A surface crowded with carboxylates and exposed backbone poses a chemical problem: its polar groups are already well served by water, and a binder must compensate for the water it displaces. This site, on a polymerase beta nucleotidyltransferase domain-containing protein from the Patescibacteria group, mixed such groups with aromatic side chains. All structures and effects on binding here were computed, not measured.

The target sequence was: MLNKNIIGQINKIVFRFLDPKRDKVFIFGSRASDKAMKFSDIDIGIETKRKIRGSTIEEIKELFEESDIPYTVDVVDFSDVSDKFKKVAKQKVIYLN

The starting design, a 63-residue helical minibinder, was: SLEAMMGQPSFSGLSRLQKRLAREEMLRRHIAELKRTGSASPEMIAKYERRLAEMVAKRKAAA

Predicted structure:
Amino acid sequence: MLNKNIIGQINKIVFRFLDPKRDKVFIFGSRASDKAMKFSDIDIGIETKRKIRGSTIEEIKELFEESDIPYTVDVVDFSDVSDKFKKVAKQKVIYLN
Amino acid sequence: SLEAMMGQPSFSGLSRLQKRLAREEMLRRHIAELKRTGSASPEMIAKYERRLAEMVAKRKAAA
């Protein structure tokens, strides 16, 4: 289970670039579905109705890579994924905002 | 060691290279366990494998 300190670090990083009033940000994958293993990564999904540049996604990933968070963090722009992936991934999510 | 780094509650004090290597190995083990237990869809496995390849390529380009 992710503790409050790690959630806080995730929030600080993502909302440096995203607007919590306009953009939806959520955890998906193993950590959202209570199937987390010792080394499960943290999957962050983004849904927005405005254009987000690919360079913004890479900047967010870079900040996670430089952070002290002791897990791998991935960031996925759900406007760029297939409907099949979206259906699978959104079966269980935990919204950050 | 790599194993000791992967067990820490925070990566505070690790170098950039140490963080990259630890995270790559953690993701590698995550993928292996998901495949062994059958606990992730093919779509999620593919996503994790793409992320691992991206991280490895970035590390090697920076070397």

Each step mutated the incumbent, the best design up to that point.

The R51D variant was predicted to bind far worse than the starting design. On binder helix 3, R51 had formed salt bridges with target E65 and D74 and a hydrogen bond to the backbone of V73. The variant could not be placed reliably, but a short acid facing other acids would plausibly trade attraction for repulsion.

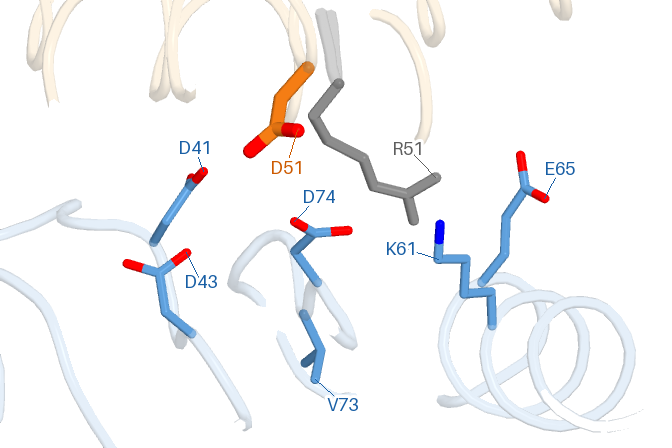
R51D near target E65, V73 and D74, with the old side chain gray, the new one orange and target residues blue. Only one of the repeated predictions is pictured each time, with dashes for its possible hydrogen bonds; the text goes by what most predictions agree on, which may be fewer bonds.

M44Y came next, and the computed verdict was a large loss. Binder M44, on helix 3, had rested against target F28 and F85, whereas tyrosine found no lasting contact, and binder E43 lost its salt bridge to target K84. This aromatic patch may suit a flexible, nonpolar chain better than a rigid ring bearing a hydroxyl.

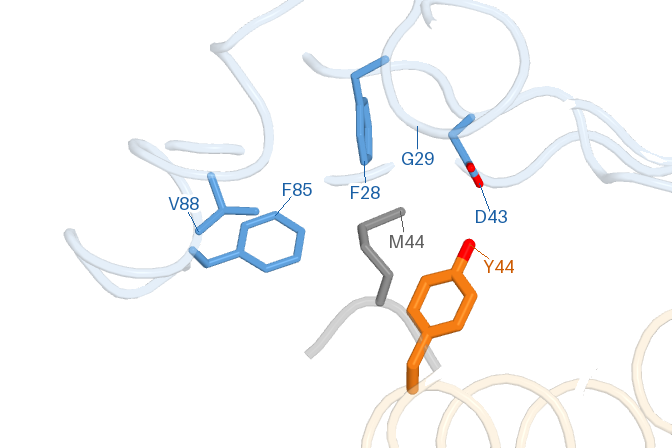
M44Y beside target F28, F85 and V88.

For M26F, predicted affinity declined steeply. On binder helix 2, phenylalanine kept methionine's contacts with target F39 and Y71 and added P70. However, hydrogen bonds from binder H30 to target S40 and from binder R51 to target V73 disappeared, suggesting that accommodating the ring disturbed the wider interface.

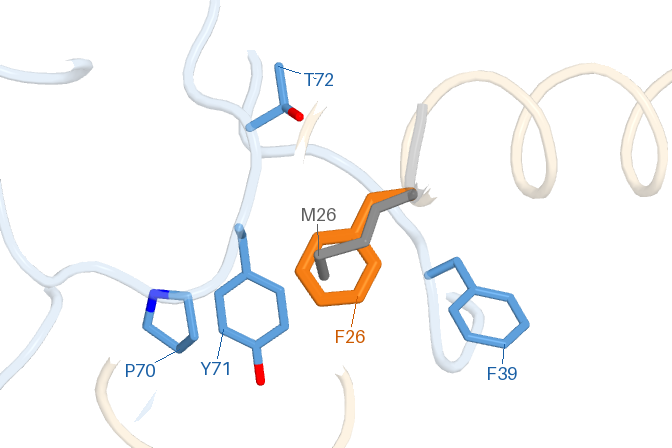
M26F among target F39, P70 and Y71.

With F11N+L27Y, modelled binding went far down. Binder loop residue F11 had lain against target D68 and P70, sharing a backbone hydrogen bond with D68, while L27 on binder helix 2 had touched target D41 and T72. No trustworthy arrangement emerged for the variant, and neither mutation could be blamed alone.

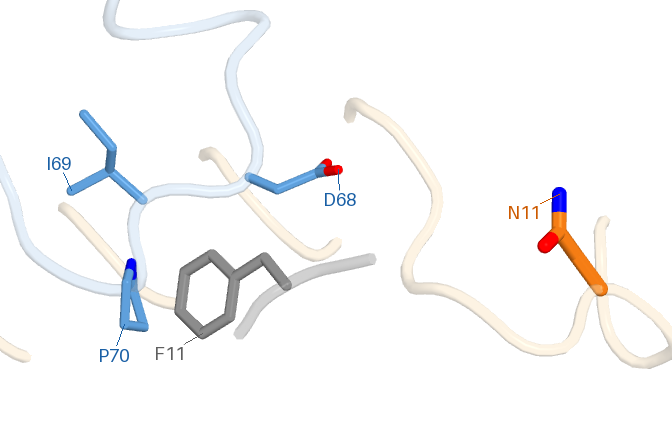
F11N near target D68, I69 and P70, with the variant laid onto the earlier design's pose.

The H30L+K47Y variant roughly matched the incumbent in predicted binding and was not kept. On binder helix 2, leucine gave up histidine's hydrogen bonds to target S30, S40 and D41 but still touched the serines. On helix 3, tyrosine replaced lysine's salt bridges to target D41, D43 and D74 with hydrogen bonds to D43 and D74, retaining contact with F28, V76 and F85. New salt bridges from binder R16 and R20 to target E65 may have helped offset the losses.

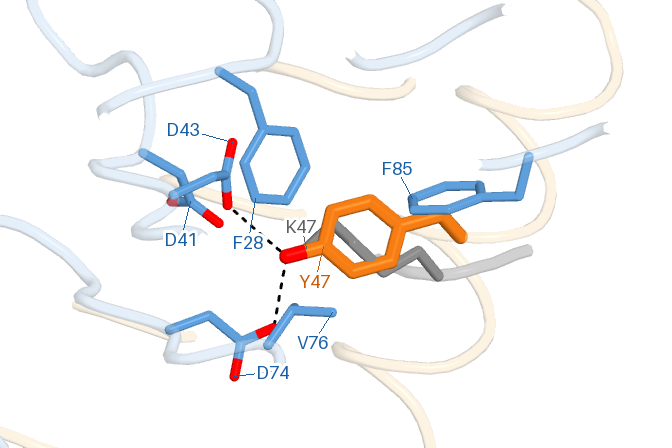
K47Y among target F28, D43, D74 and F85.

The computed verdict on M6L+F11L was a heavy loss. M6 on binder helix 1 had leaned on target F39, and binder F11 on target D68 and P70. The variant's placement was too uncertain to read contacts from. Simply staying hydrophobic was apparently insufficient for at least one of these positions.

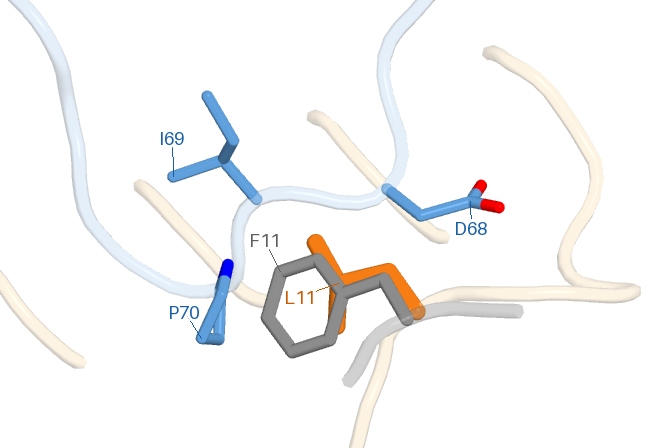
F11L beside target D68, I69 and P70.

For K47I+R51H, expected affinity declined. Both helix 3 positions lost their salt bridges, leaving isoleucine against target F85 and histidine against target D74. Withdrawing positive charge from this acidic patch probably hurt, though the paired mutations could not be judged separately.

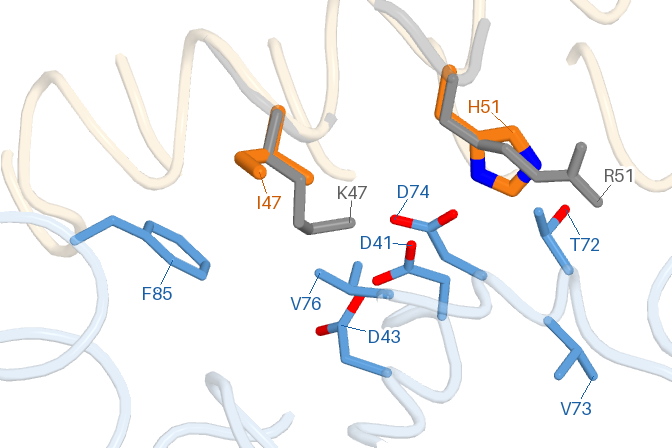
K47I+R51H facing target D41, D43, D74 and F85.

With Q8R+R20Y, predicted binding went up, and the variant became the incumbent. Binder loop position 8 only grazed target P70 before and after. On helix 2, R20 had scarcely reached target E62, whereas tyrosine settled against target E65. Elsewhere, binder Y48 gained hydrogen bonds to target S30, and binder M44 reached target A89. The contacts pointed toward the tyrosine, whose ring offers a broad packing surface, but neither mutation was tested alone.

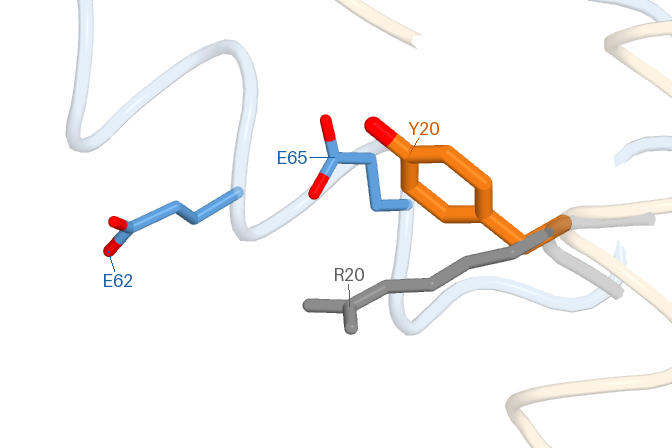
R20Y near target E62 and E65.

The E24A+K47S variant paralleled the new incumbent in modelled binding and was set aside. Position 24 on binder helix 2 remained at the fringe of target T72. Serine at 47 touched target F85 but lost lysine's salt bridges to target D41, D43 and D74. Unless E24A compensated, those bridges contributed little overall, perhaps because charges pay heavily for shedding water.

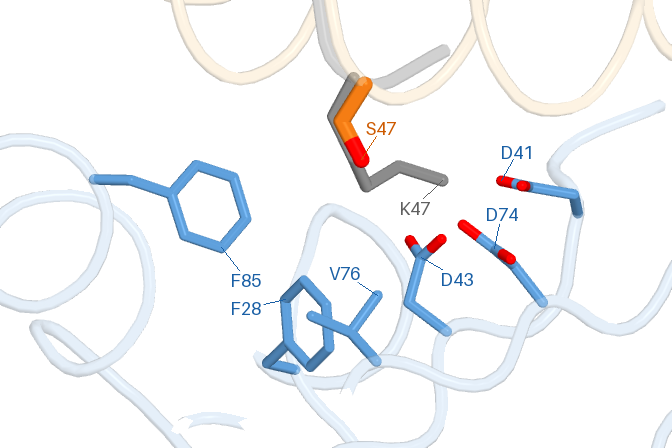
K47S near target D41, D43, D74 and F85.

Y48H+E54K, both on helix 3, drew a computed verdict of a large loss. Binder Y48 had hydrogen-bonded to target S30 and D43, while the shorter histidine merely brushed target D41 and D43. Lysine at 54 exchanged glutamate's salt bridge with target K61 for one with target E58. Either mutation could have been costly.

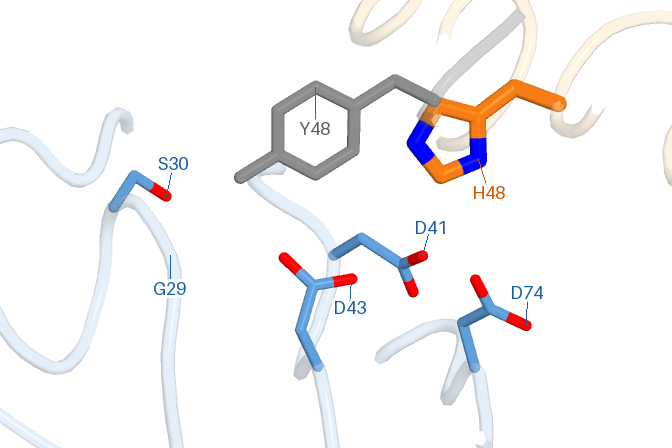
Y48H beside target S30, D41 and D43.

For E54R alone, predicted affinity fell far below the incumbent's. Binder E54 sat near target E58 and D74, so a positive charge might have seemed a natural fit. Yet arginine found no stable partner, and the bridge to target K61 was gone. That pairing may have mattered more than the nearby repulsion.

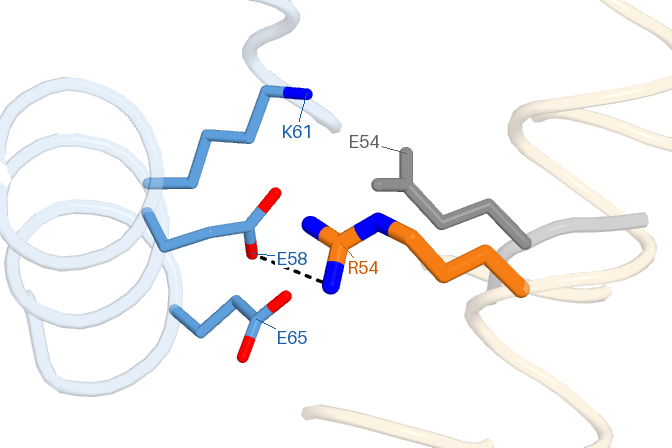
E54R among target E58, K61 and E65.

With E43Y, modelled binding rose, and the mutation was carried forward. On binder helix 3, tyrosine stayed against target K84 while giving up glutamate's salt bridge to it and contact with target F85. Binder Y20 gained a hydrogen bond to target E65, and binder K58 a salt bridge to target E58. A ring along lysine's hydrocarbon stem may have served better than a charge pair, although the distant changes could also have contributed.

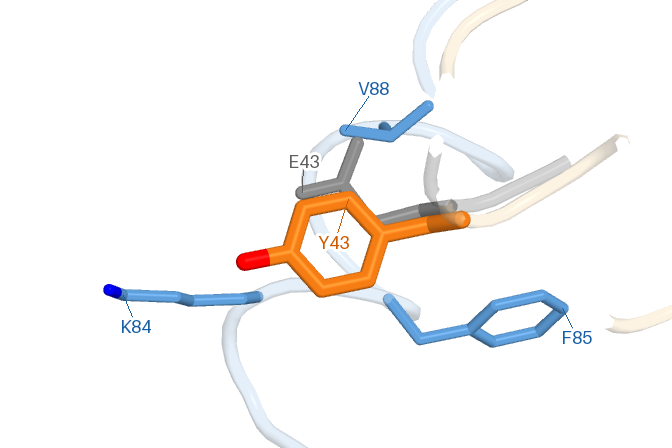
E43Y beside target K84, F85 and V88.

The R51Q variant was predicted to underperform the incumbent by a wide margin. Glutamine still touched target D74 but lacked arginine's salt bridges to target E65 and D74 and its hydrogen bond to the V73 backbone. Polarity alone seemed a poor substitute for reach and positive charge.

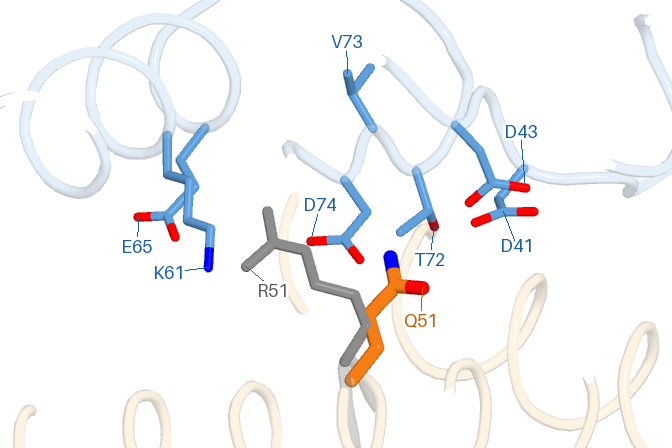
R51Q near target K61, E65, V73 and D74.

The computed verdict on L27T was a gain, making this variant the incumbent. On binder helix 2, leucine had only pressed against target D41 and T72, whereas threonine hydrogen-bonded to both. Binder H30 also gained a hydrogen bond to the backbone of target D41. A small hydroxyl-bearing side chain probably satisfied polar groups that leucine had merely covered.

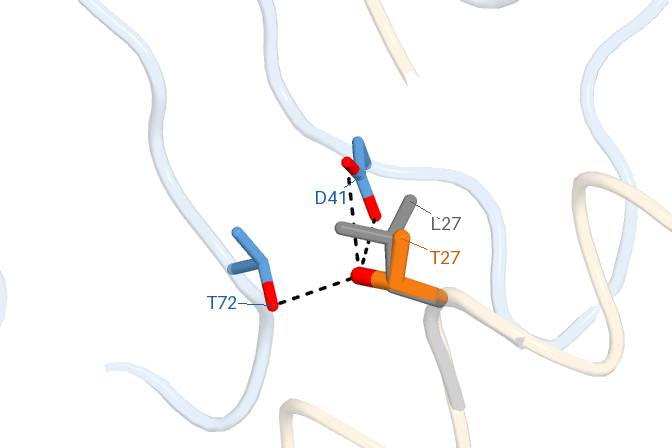
L27T beside target D41 and T72.

For R51Y, expected affinity dropped sharply. Tyrosine preserved the hydrogen bond to the backbone of target V73 and lay against T72 and D74, but the salt bridges vanished, and binder T27 lost its hydrogen bond to target D41. Together with the aspartate, histidine and glutamine variants, this suggested that the position needed its positive charge.

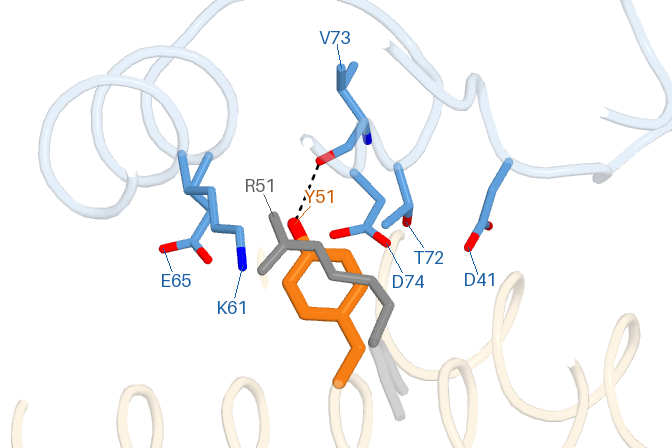
R51Y among target E65, T72, V73 and D74.

With R23Q+S41Q, predicted binding went down steeply. From binder helix 2, R23 had hydrogen-bonded to the backbone of target E65, S67, I69 and Y71. Glutamine retained only the bond from its own backbone to target T72. Binder loop position 41 hardly met target V88 in either form, so losing arginine's network was the likelier cause, though it was not isolated.

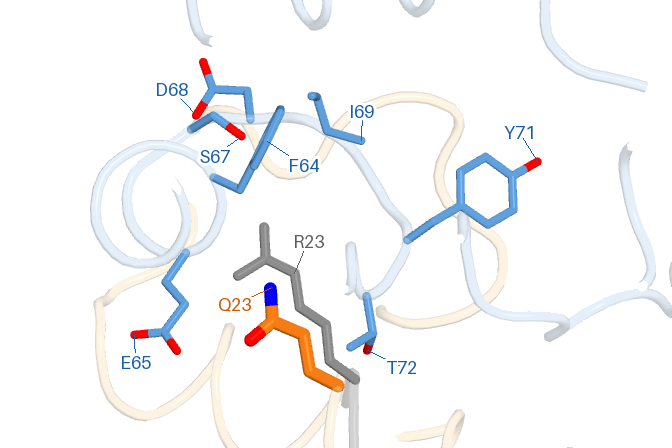
R23Q near target E65, S67, I69, Y71 and T72.

The E24L variant fell far short of the incumbent in modelled binding. Binder E24 had only skimmed target T72, and leucine made no persistent contact. Binder Y20 lost hold of target E65, and binder R23 lost its backbone bond to target T72. The local contacts did not explain so large an effect, especially since alanine had been tolerated here alongside K47S.

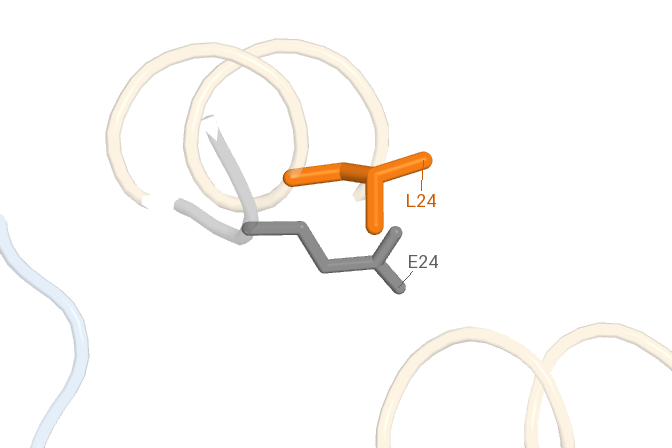
E24L, with no target residue close enough to be drawn.

The best design overall carried Q8R+R20Y+L27T+E43Y and was predicted to bind far better than the start, with a confidently modelled interface.

Its sequence was: SLEAMMGRPSFSGLSRLQKYLAREEMTRRHIAELKRTGSASPYMIAKYERRLAEMVAKRKAAA

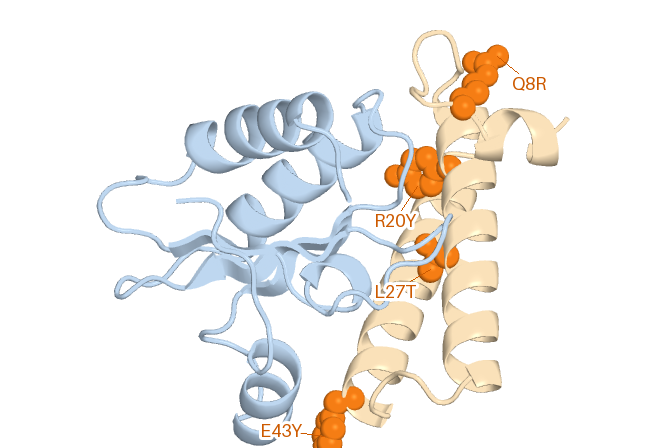
The whole final complex, with the target pale blue, the binder pale orange and side chains that differ from the start as orange spheres.

For this target, the predictions favored an interface carried by binder helices 2 and 3, with arginine at 23 to bond with the target backbone between E65 and Y71, and arginine at 51 to pair with target E65 and D74. Around these they favored threonine at 27 for target D41 and T72, tyrosine at 43 against target K84, glutamate at 54 opposite target K61, and flexible methionines at 26 and 44 on the aromatic patches. Support for binder Y20, Y48, M6 and F11, like that for R23, rested on contacts and paired mutations. Binder position 47 appeared more forgiving than its salt bridges implied.

The predictions disfavored removing the charge at binder position 51, reversing it at 54, placing aromatic rings at 26 or 44, and putting leucine at 24. They generally preferred side chains that suited the neighbouring target groups while leaving the surrounding hydrogen bonds intact.